User: The target is a PaaI family thioesterase from Burkholderia.

Target sequence: MGDQTVARFTPEAQYSGGVPDHVYGGMIASLLDCHGAASAAAFAYQSEGREIGEGPQPIRFVTASLKVDFKQPTPLGVELIVTGRLRSLEGRKAWIDLALTANGVTCAVGEMLAIRLPERSGV

Starting minibinder: SFEFQLKLRAKLSQAKNKEDAARYVRELLEEEGKQHTLTFVLDMIYMVLYDLQEAGKYSEKERKEMFEAAKEVAKEWYANQ

Predicted complex (target, then binder):
Amino acid sequence: MGDQTVARFTPEAQYSGGVPDHVYGGMIASLLDCHGAASAAAFAYQSEGREIGEGPQPIRFVTASLKVDFKQPTPLGVELIVTGRLRSLEGRKAWIDLALTANGVTCAVGEMLAIRLPERSGV
Amino acid sequence: SFEFQLKLRAKLSQAKNKEDAARYVRELLEEEGKQHTLTFVLDMIYMVLYDLQEAGKYSEKERKEMFEAAKEVAKEWYANQ
């Protein structure tokens, strides 16, 4: 995992929006949101030296904010690469920097604030 | 994605043992595993199984056994892609 998380997705034609041959912006935001939340958890596990499945309960985050900047049209039928980088992890706050690329071109970038949910007491 | 988590919860809520859990996870990976990563899938499995345990569906021991069986299937599946 290192300092980046990566996901891959090739959108089919049903994900087109109002611009033919391009992925609808809501779908792009959904991909960034999903990867951002997963990245926050992955970075938290890493920071604690835990494997997923270890410990008394899962590490959970919720999205507090997501900012998406659309840079270029996102093509259909091309493998999209979504990356996450940990900007900071302090207390319950995880700031995640996100990017979505196709064919080496950055089509969108994102910034997520994820908030860690408190663990249940176990009683 | 949220849709994958819902499908996972629906299937795992029907699992009676670790063999069922492994089979259901394999079915979902065959359907949409290429859209995800091993890390994401393991995170979802852990969260879903833990939630079902807390809802009274499984003991902690059952949840741990199911997780390990599902993890082995997921690791194998992604290694063969």

All structures and outcomes here are computed, with no measured affinities behind them.

What happens with the binder replacements Y50K and D51L? Y50 rests against target Q57 and P58, and D51 forms a salt bridge with target R60.

Reply: The mutant is far inferior by the score and has no reliable placement on the target. Losing both a ring against proline and a charge pair may be responsible, but their effects cannot be separated.

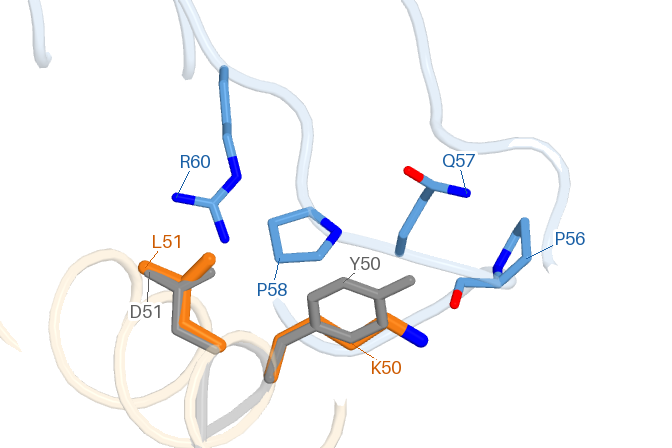
Y50K and D51L, overlaid on the earlier pose near target Q57, P58 and R60, with old side chains gray, new ones orange and target residues blue. Only one of the repeated predictions is pictured each time, with dashes for its possible hydrogen bonds; some don't hold up in repeat predictions, and the text doesn't count them.

User: What about Q35E with Y46R? Binder Q35 touches target F9, while Y46 lies against target Y45, I52, G53, Q57 and P58 and hydrogen-bonds to the backbone of E54 and G55.

Reply: The modelled interface deteriorates sharply, and again no dependable pose emerges. Arginine is probably a poor substitute for a ring nestled against this target loop, although E35 may share the blame.

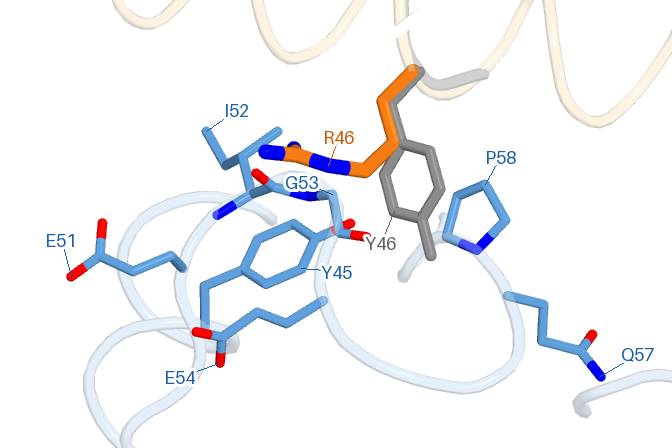
Y46R, overlaid on the earlier pose near target Y45, I52 and P58.

User: And D43Y with Y46W? Both are in the binder's third helix, where D43 only grazes target A41, Y45 and I52, and Y46 holds the loop contacts just described.

Reply: This mutant is superior by the score and becomes the baseline. Y43 packs against all the residues that aspartate grazed and hydrogen-bonds to the backbone of target I59. W46 donates a hydrogen bond to target Y45 and covers I52, G53 and P56 through P58. Burying more nonpolar surface likely helps, though this pair alone cannot apportion the credit.

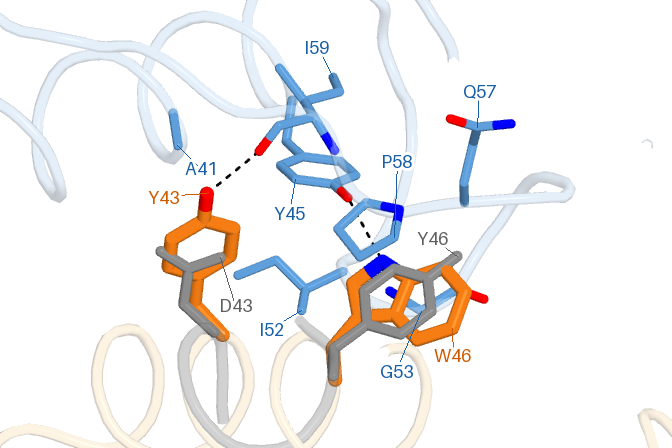
D43Y and Y46W beside target A41, Y45, I52, P58 and I59.

User: How does Y43F fare? It removes only the hydroxyl from the ring that contacts target A41, Y45, I52 and I59.

Reply: It falls far below the baseline. F43 touches target A38, A41 and Y45 but loses I52 and the I59 hydrogen bond, and binder W46 leaves target P56. The hydroxyl may hold this rigid ring where it can reach I52.

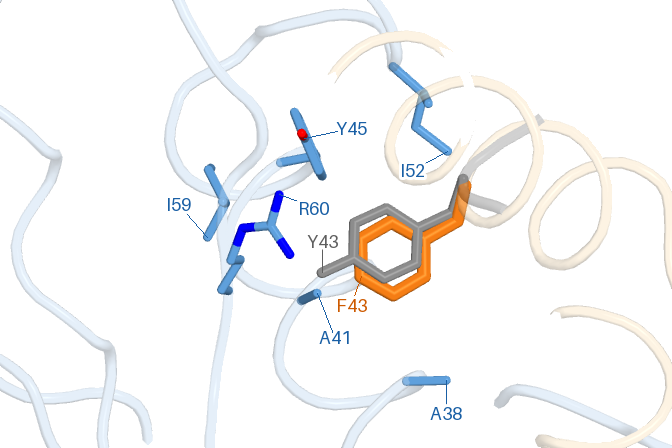
Y43F among target A38, A41, Y45, I52 and I59.

User: Suppose Y50Q and D51Q replace the ring on target Q57 and P58 and the acid paired with R60.

Reply: The result is greatly inferior by the score, with no trustworthy pose. Glutamine offers neither an aromatic face nor a charge, and either loss could matter.

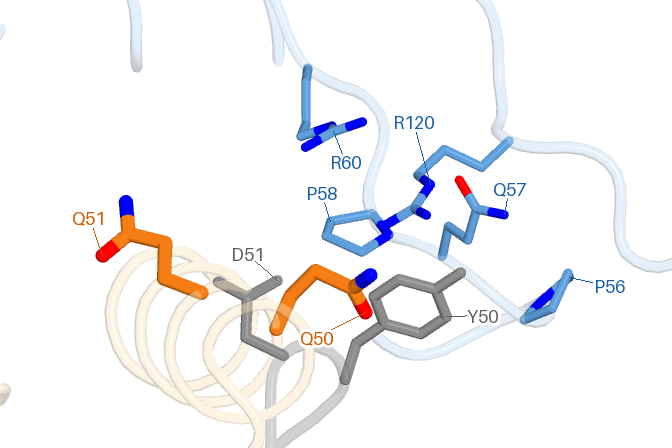
Y50Q and D51Q near target Q57, P58 and R60.

User: What does D51P do alone, given the aspartate's salt bridge to target R60?

Reply: The score is essentially unchanged, and the baseline keeps D51. P51 makes no persistent target contact, so the bridge appears dispensable. That points toward Y50 as the costlier loss in the earlier pairs.

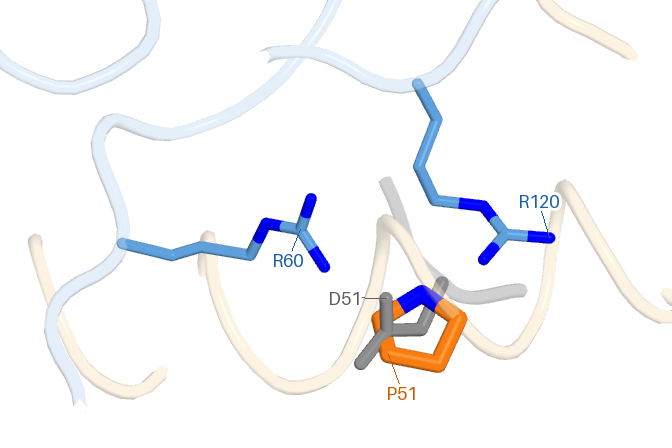
D51P near target R60 and R120.

User: Consider M47E with F67L. Binder M47 lies on target P58 and R60, and F67, in the fourth helix, covers target I52 and G53.

Reply: The modelled interface deteriorates badly. E47 keeps the methionine's contacts and adds a salt bridge to R60, but L67 retains only G53. Binder Y43 loses target Y45, I52 and I59, while binder F40 gains target C34 and binder K71 bonds to the I52 backbone. These gains seemingly cannot offset the looser packing around I52.

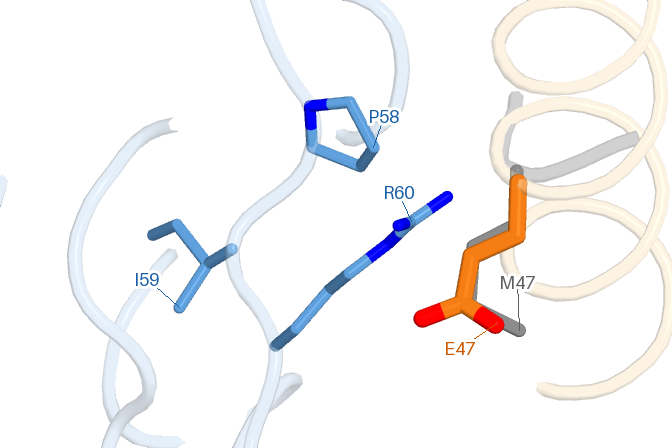
M47E beside target P58, I59 and R60.

User: And S1Y with Q35R? These binder loop residues only brush target C34 and R8, respectively.

Reply: By the score, this mutant is far inferior. Y1 spreads over target A7, L31, C34 and H35 and hydrogen-bonds to H35, while R35 still just brushes R8. The added contacts do not explain the decline, though two nearby arginines could repel each other.

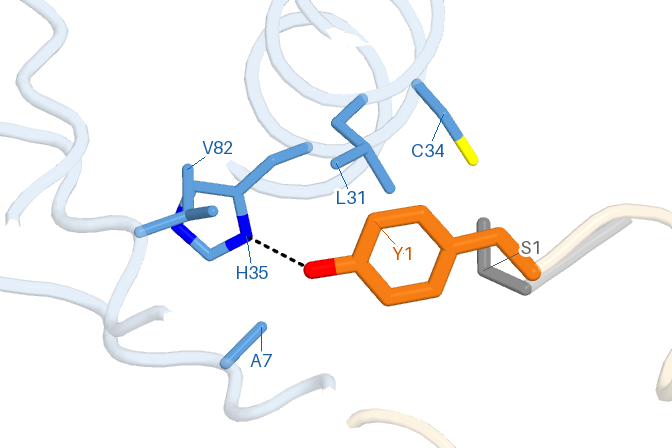
S1Y near target A7, L31, C34 and H35.

User: What follows from W46I? The tryptophan hydrogen-bonds to target Y45 and spans I52, G53 and P56 through P58.

Reply: A steep deterioration of the modelled interface. I46 reaches only G53 and P58. Binder Y43 loses target Y45 and I52, and the D51 salt bridge breaks, although binder R63 gains a hydrogen bond to the target P56 backbone. Isoleucine seems too small to cover the loop and support its neighbors.

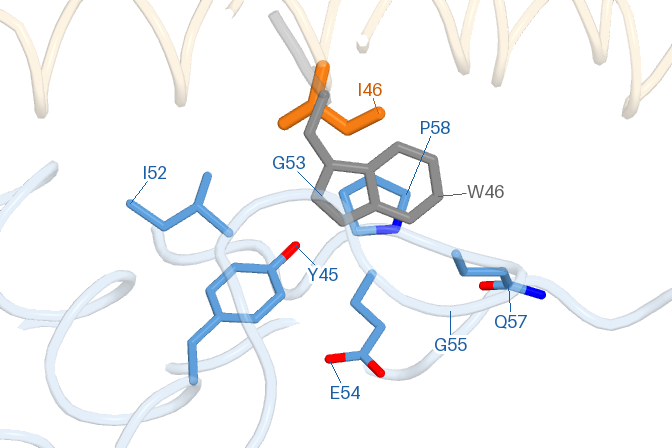
W46I beside target Y45, I52, G53 and P58.

User: How about Y43Q with F67K? Both old rings touch target I52, with Y43 also contacting A41, Y45 and I59, and F67 contacting G53.

Reply: The mutant is much inferior by the score. Q43 hydrogen-bonds to target Y45 and the I59 backbone, and K67 to the G53 backbone. The binder shifts, making some new contacts, but its F40 leaves target A38 and its L42 leaves I52. Polar bonds apparently make a poor trade for nonpolar packing here.

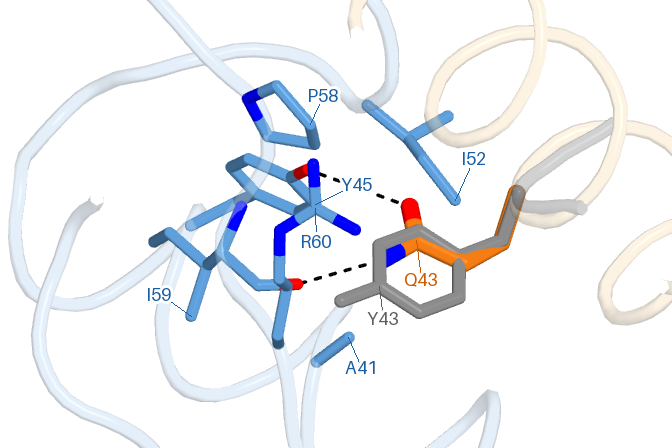
Y43Q near target A41, Y45, I52 and I59, with the old binder overlaid on the new pose.

User: What if Y43D accompanies D51N? Y43 sits on target A41, Y45 and I52, and D51 pairs with R60.

Reply: The modelled interface deteriorates. D43 hardly reaches those residues, and N51 merely skims target R120. Since proline is tolerated at 51, the lost packing at 43 is the likelier cause, though it is not isolated.

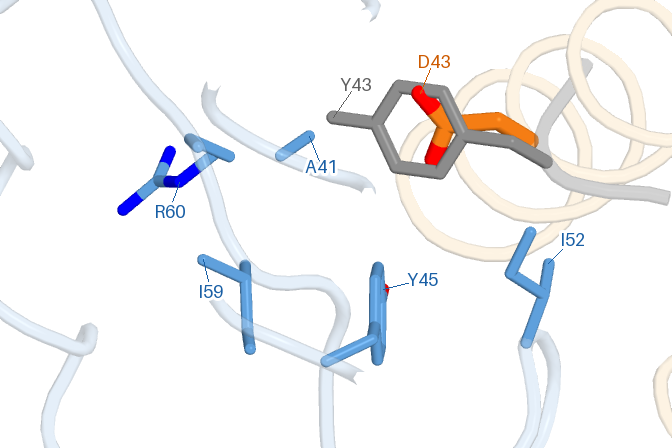
Y43D near target A41, Y45 and I52.

User: Now take Y50L alone, replacing the ring against target Q57 and P58.

Reply: It is far inferior to the baseline by the score, and no convincing pose remains. Hydrophobicity alone is evidently insufficient. Aromatic faces stack well on proline, which may be why tyrosine suits P58.

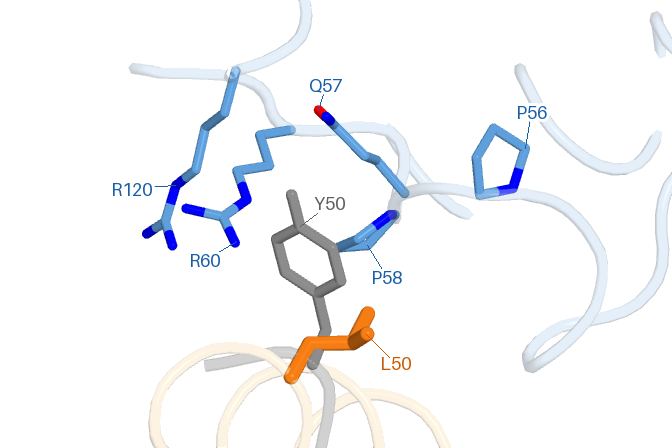
Y50L near target P56, Q57 and P58.

User: And F67R, where the phenylalanine covers target I52 and G53?

Reply: The score puts it well below the baseline, a large loss. R67 makes only glancing contact with either residue. A charged, flexible chain probably covers isoleucine and glycine less effectively than a flat nonpolar ring.

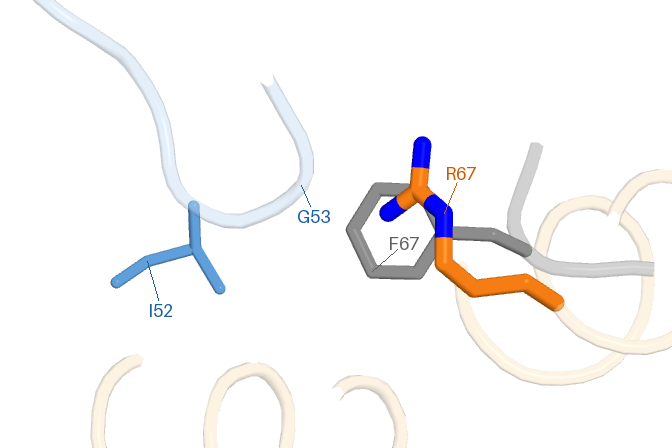
F67R beside target I52 and G53.

User: What does T39P bring? This threonine in the binder's third helix lightly touches target M1, A42 and I52.

Reply: The mutant is inferior by the score. P39 still grazes M1 and I52, so the contacts explain little. Proline lacks a backbone NH and might disturb the helix locally.

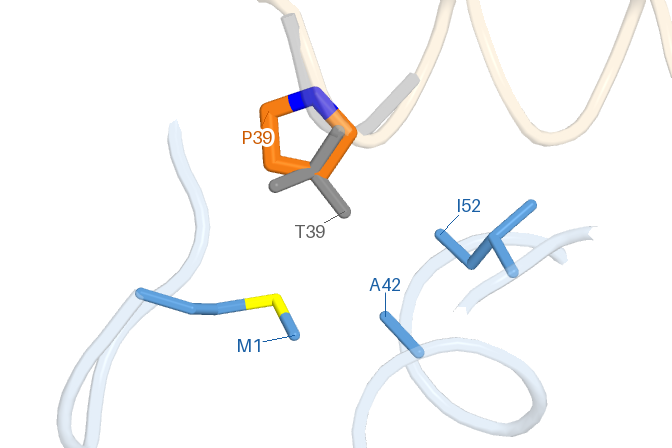
T39P near target M1, A42 and I52.

User: How does L42Y compare? The binder's leucine presses against target I52.

Reply: Here the modelled interface deteriorates severely. Y42 scarcely meets I52, and binder W46 loses target P56, although binder F40 picks up target C34. The larger ring likely cannot settle where leucine fits.

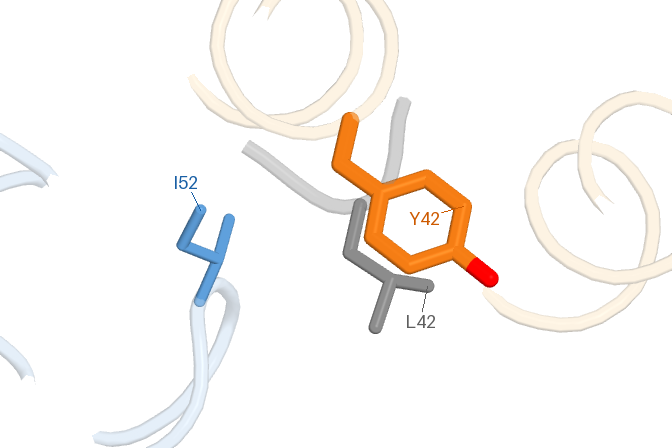
L42Y beside target I52.

User: What about D51E, which lengthens the acid paired with target R60?

Reply: It is inferior by the score. E51 holds no lasting target contact, so keeping the charge does not keep the bridge. Proline loses that bridge without penalty, which leaves this decline unexplained by the contacts.

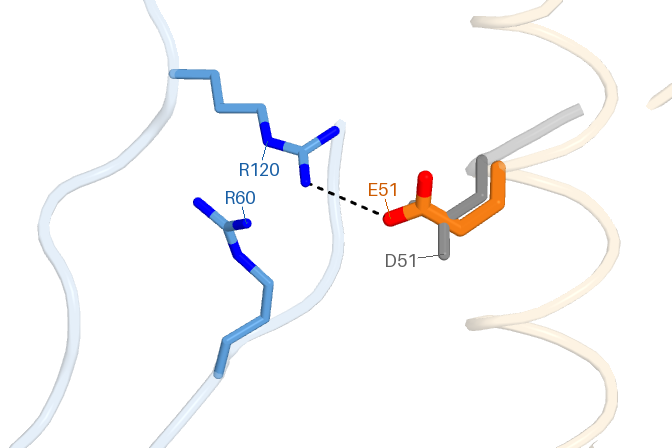
D51E near target R60 and R120.

User: And T37Y with Y43V? Binder loop residue T37 skims target V6, while Y43 contacts target A41, Y45, I52 and I59.

Reply: The modelled interface deteriorates relative to the baseline. Y37 reaches target H35, and binder R63 bonds to the target P56 backbone. V43 keeps only A41 and I52, and binder W46 loses target Y45, P56 and Q57. Valine may be too short, although Y37 could also contribute.

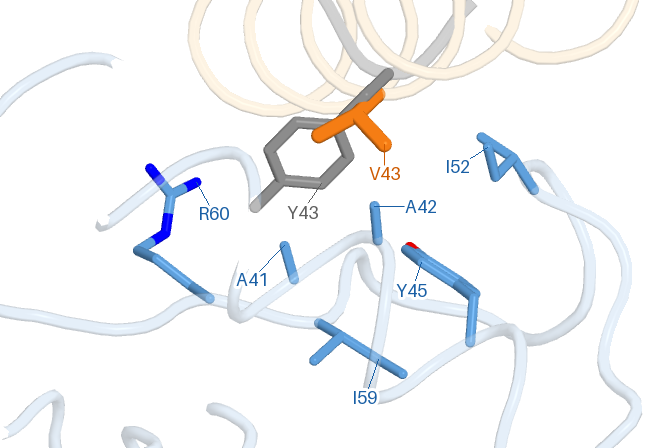
Y43V among target A41, A42, Y45 and I52.

User: What happens with Y43M? The tyrosine lies against target A41, Y45 and I52 and hydrogen-bonds to the I59 backbone.

Reply: The modelled interface improves, and this mutant becomes the baseline. M43 keeps A41, Y45 and I52 and adds target A38 and A42, although the I59 bond disappears and binder M47 leaves target P58. That bond is therefore not essential. Flexible methionine probably molds to the patch, reaching both Y45 and I52 where phenylalanine and valine each miss one.

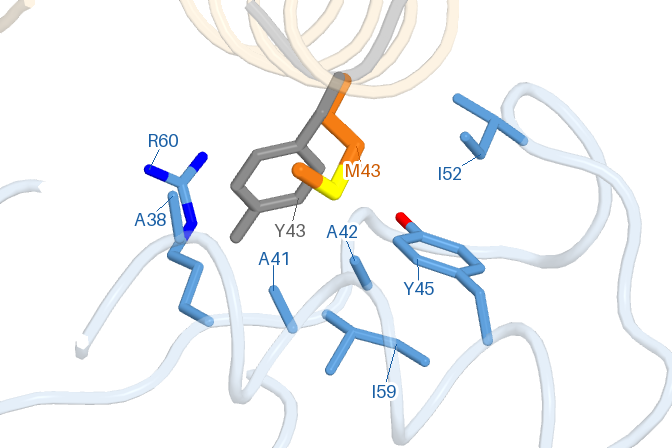
Y43M among target A38, A41, A42, Y45 and I52.

User: Which design is best overall, and what does this target want from a binder?

Reply: The best carries D43M and Y46W relative to the start. It is far superior to the starting design by the score, and its interface is predicted with confidence.

Final sequence: SFEFQLKLRAKLSQAKNKEDAARYVRELLEEEGKQHTLTFVLMMIWMVLYDLQEAGKYSEKERKEMFEAAKEVAKEWYANQ

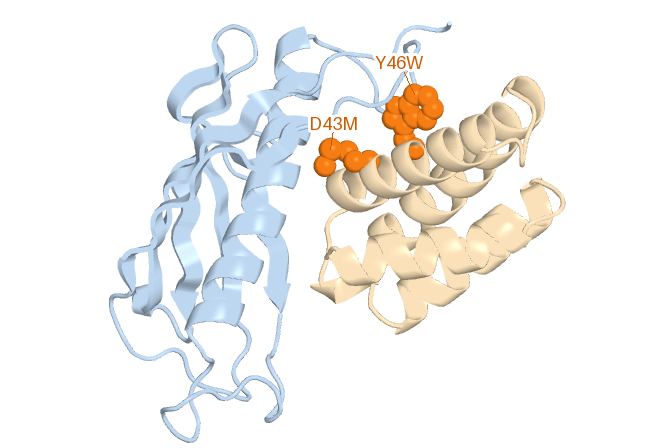
The whole final complex, with the target pale blue, the binder pale orange and side chains that differ from the start as orange spheres.

The predictions favor close nonpolar packing, mostly from the binder's third helix. Position 43 does best with a long, flexible hydrophobic side chain against target A38, A41, A42, Y45 and I52. Position 46 suits a broad aromatic that spans the target loop from I52 to P58, with tryptophan also bonding to Y45. Position 50 favors tyrosine against Q57 and P58, while leucine at 42 and phenylalanine at 67 enclose target I52.

Binder M47 and D51 meet target R60, but the salt bridge appears optional, and a mutant that adds one at 47 brings no predicted gain. The predictions argue against charged or small polar residues at 43, arginine at 67, smaller aliphatic side chains at 46 or 50, tyrosine at 42, proline at 39 and glutamate at 51. Extra contacts at the edges do not compensate in these models when the packing around target Y45, I52 and P58 loosens.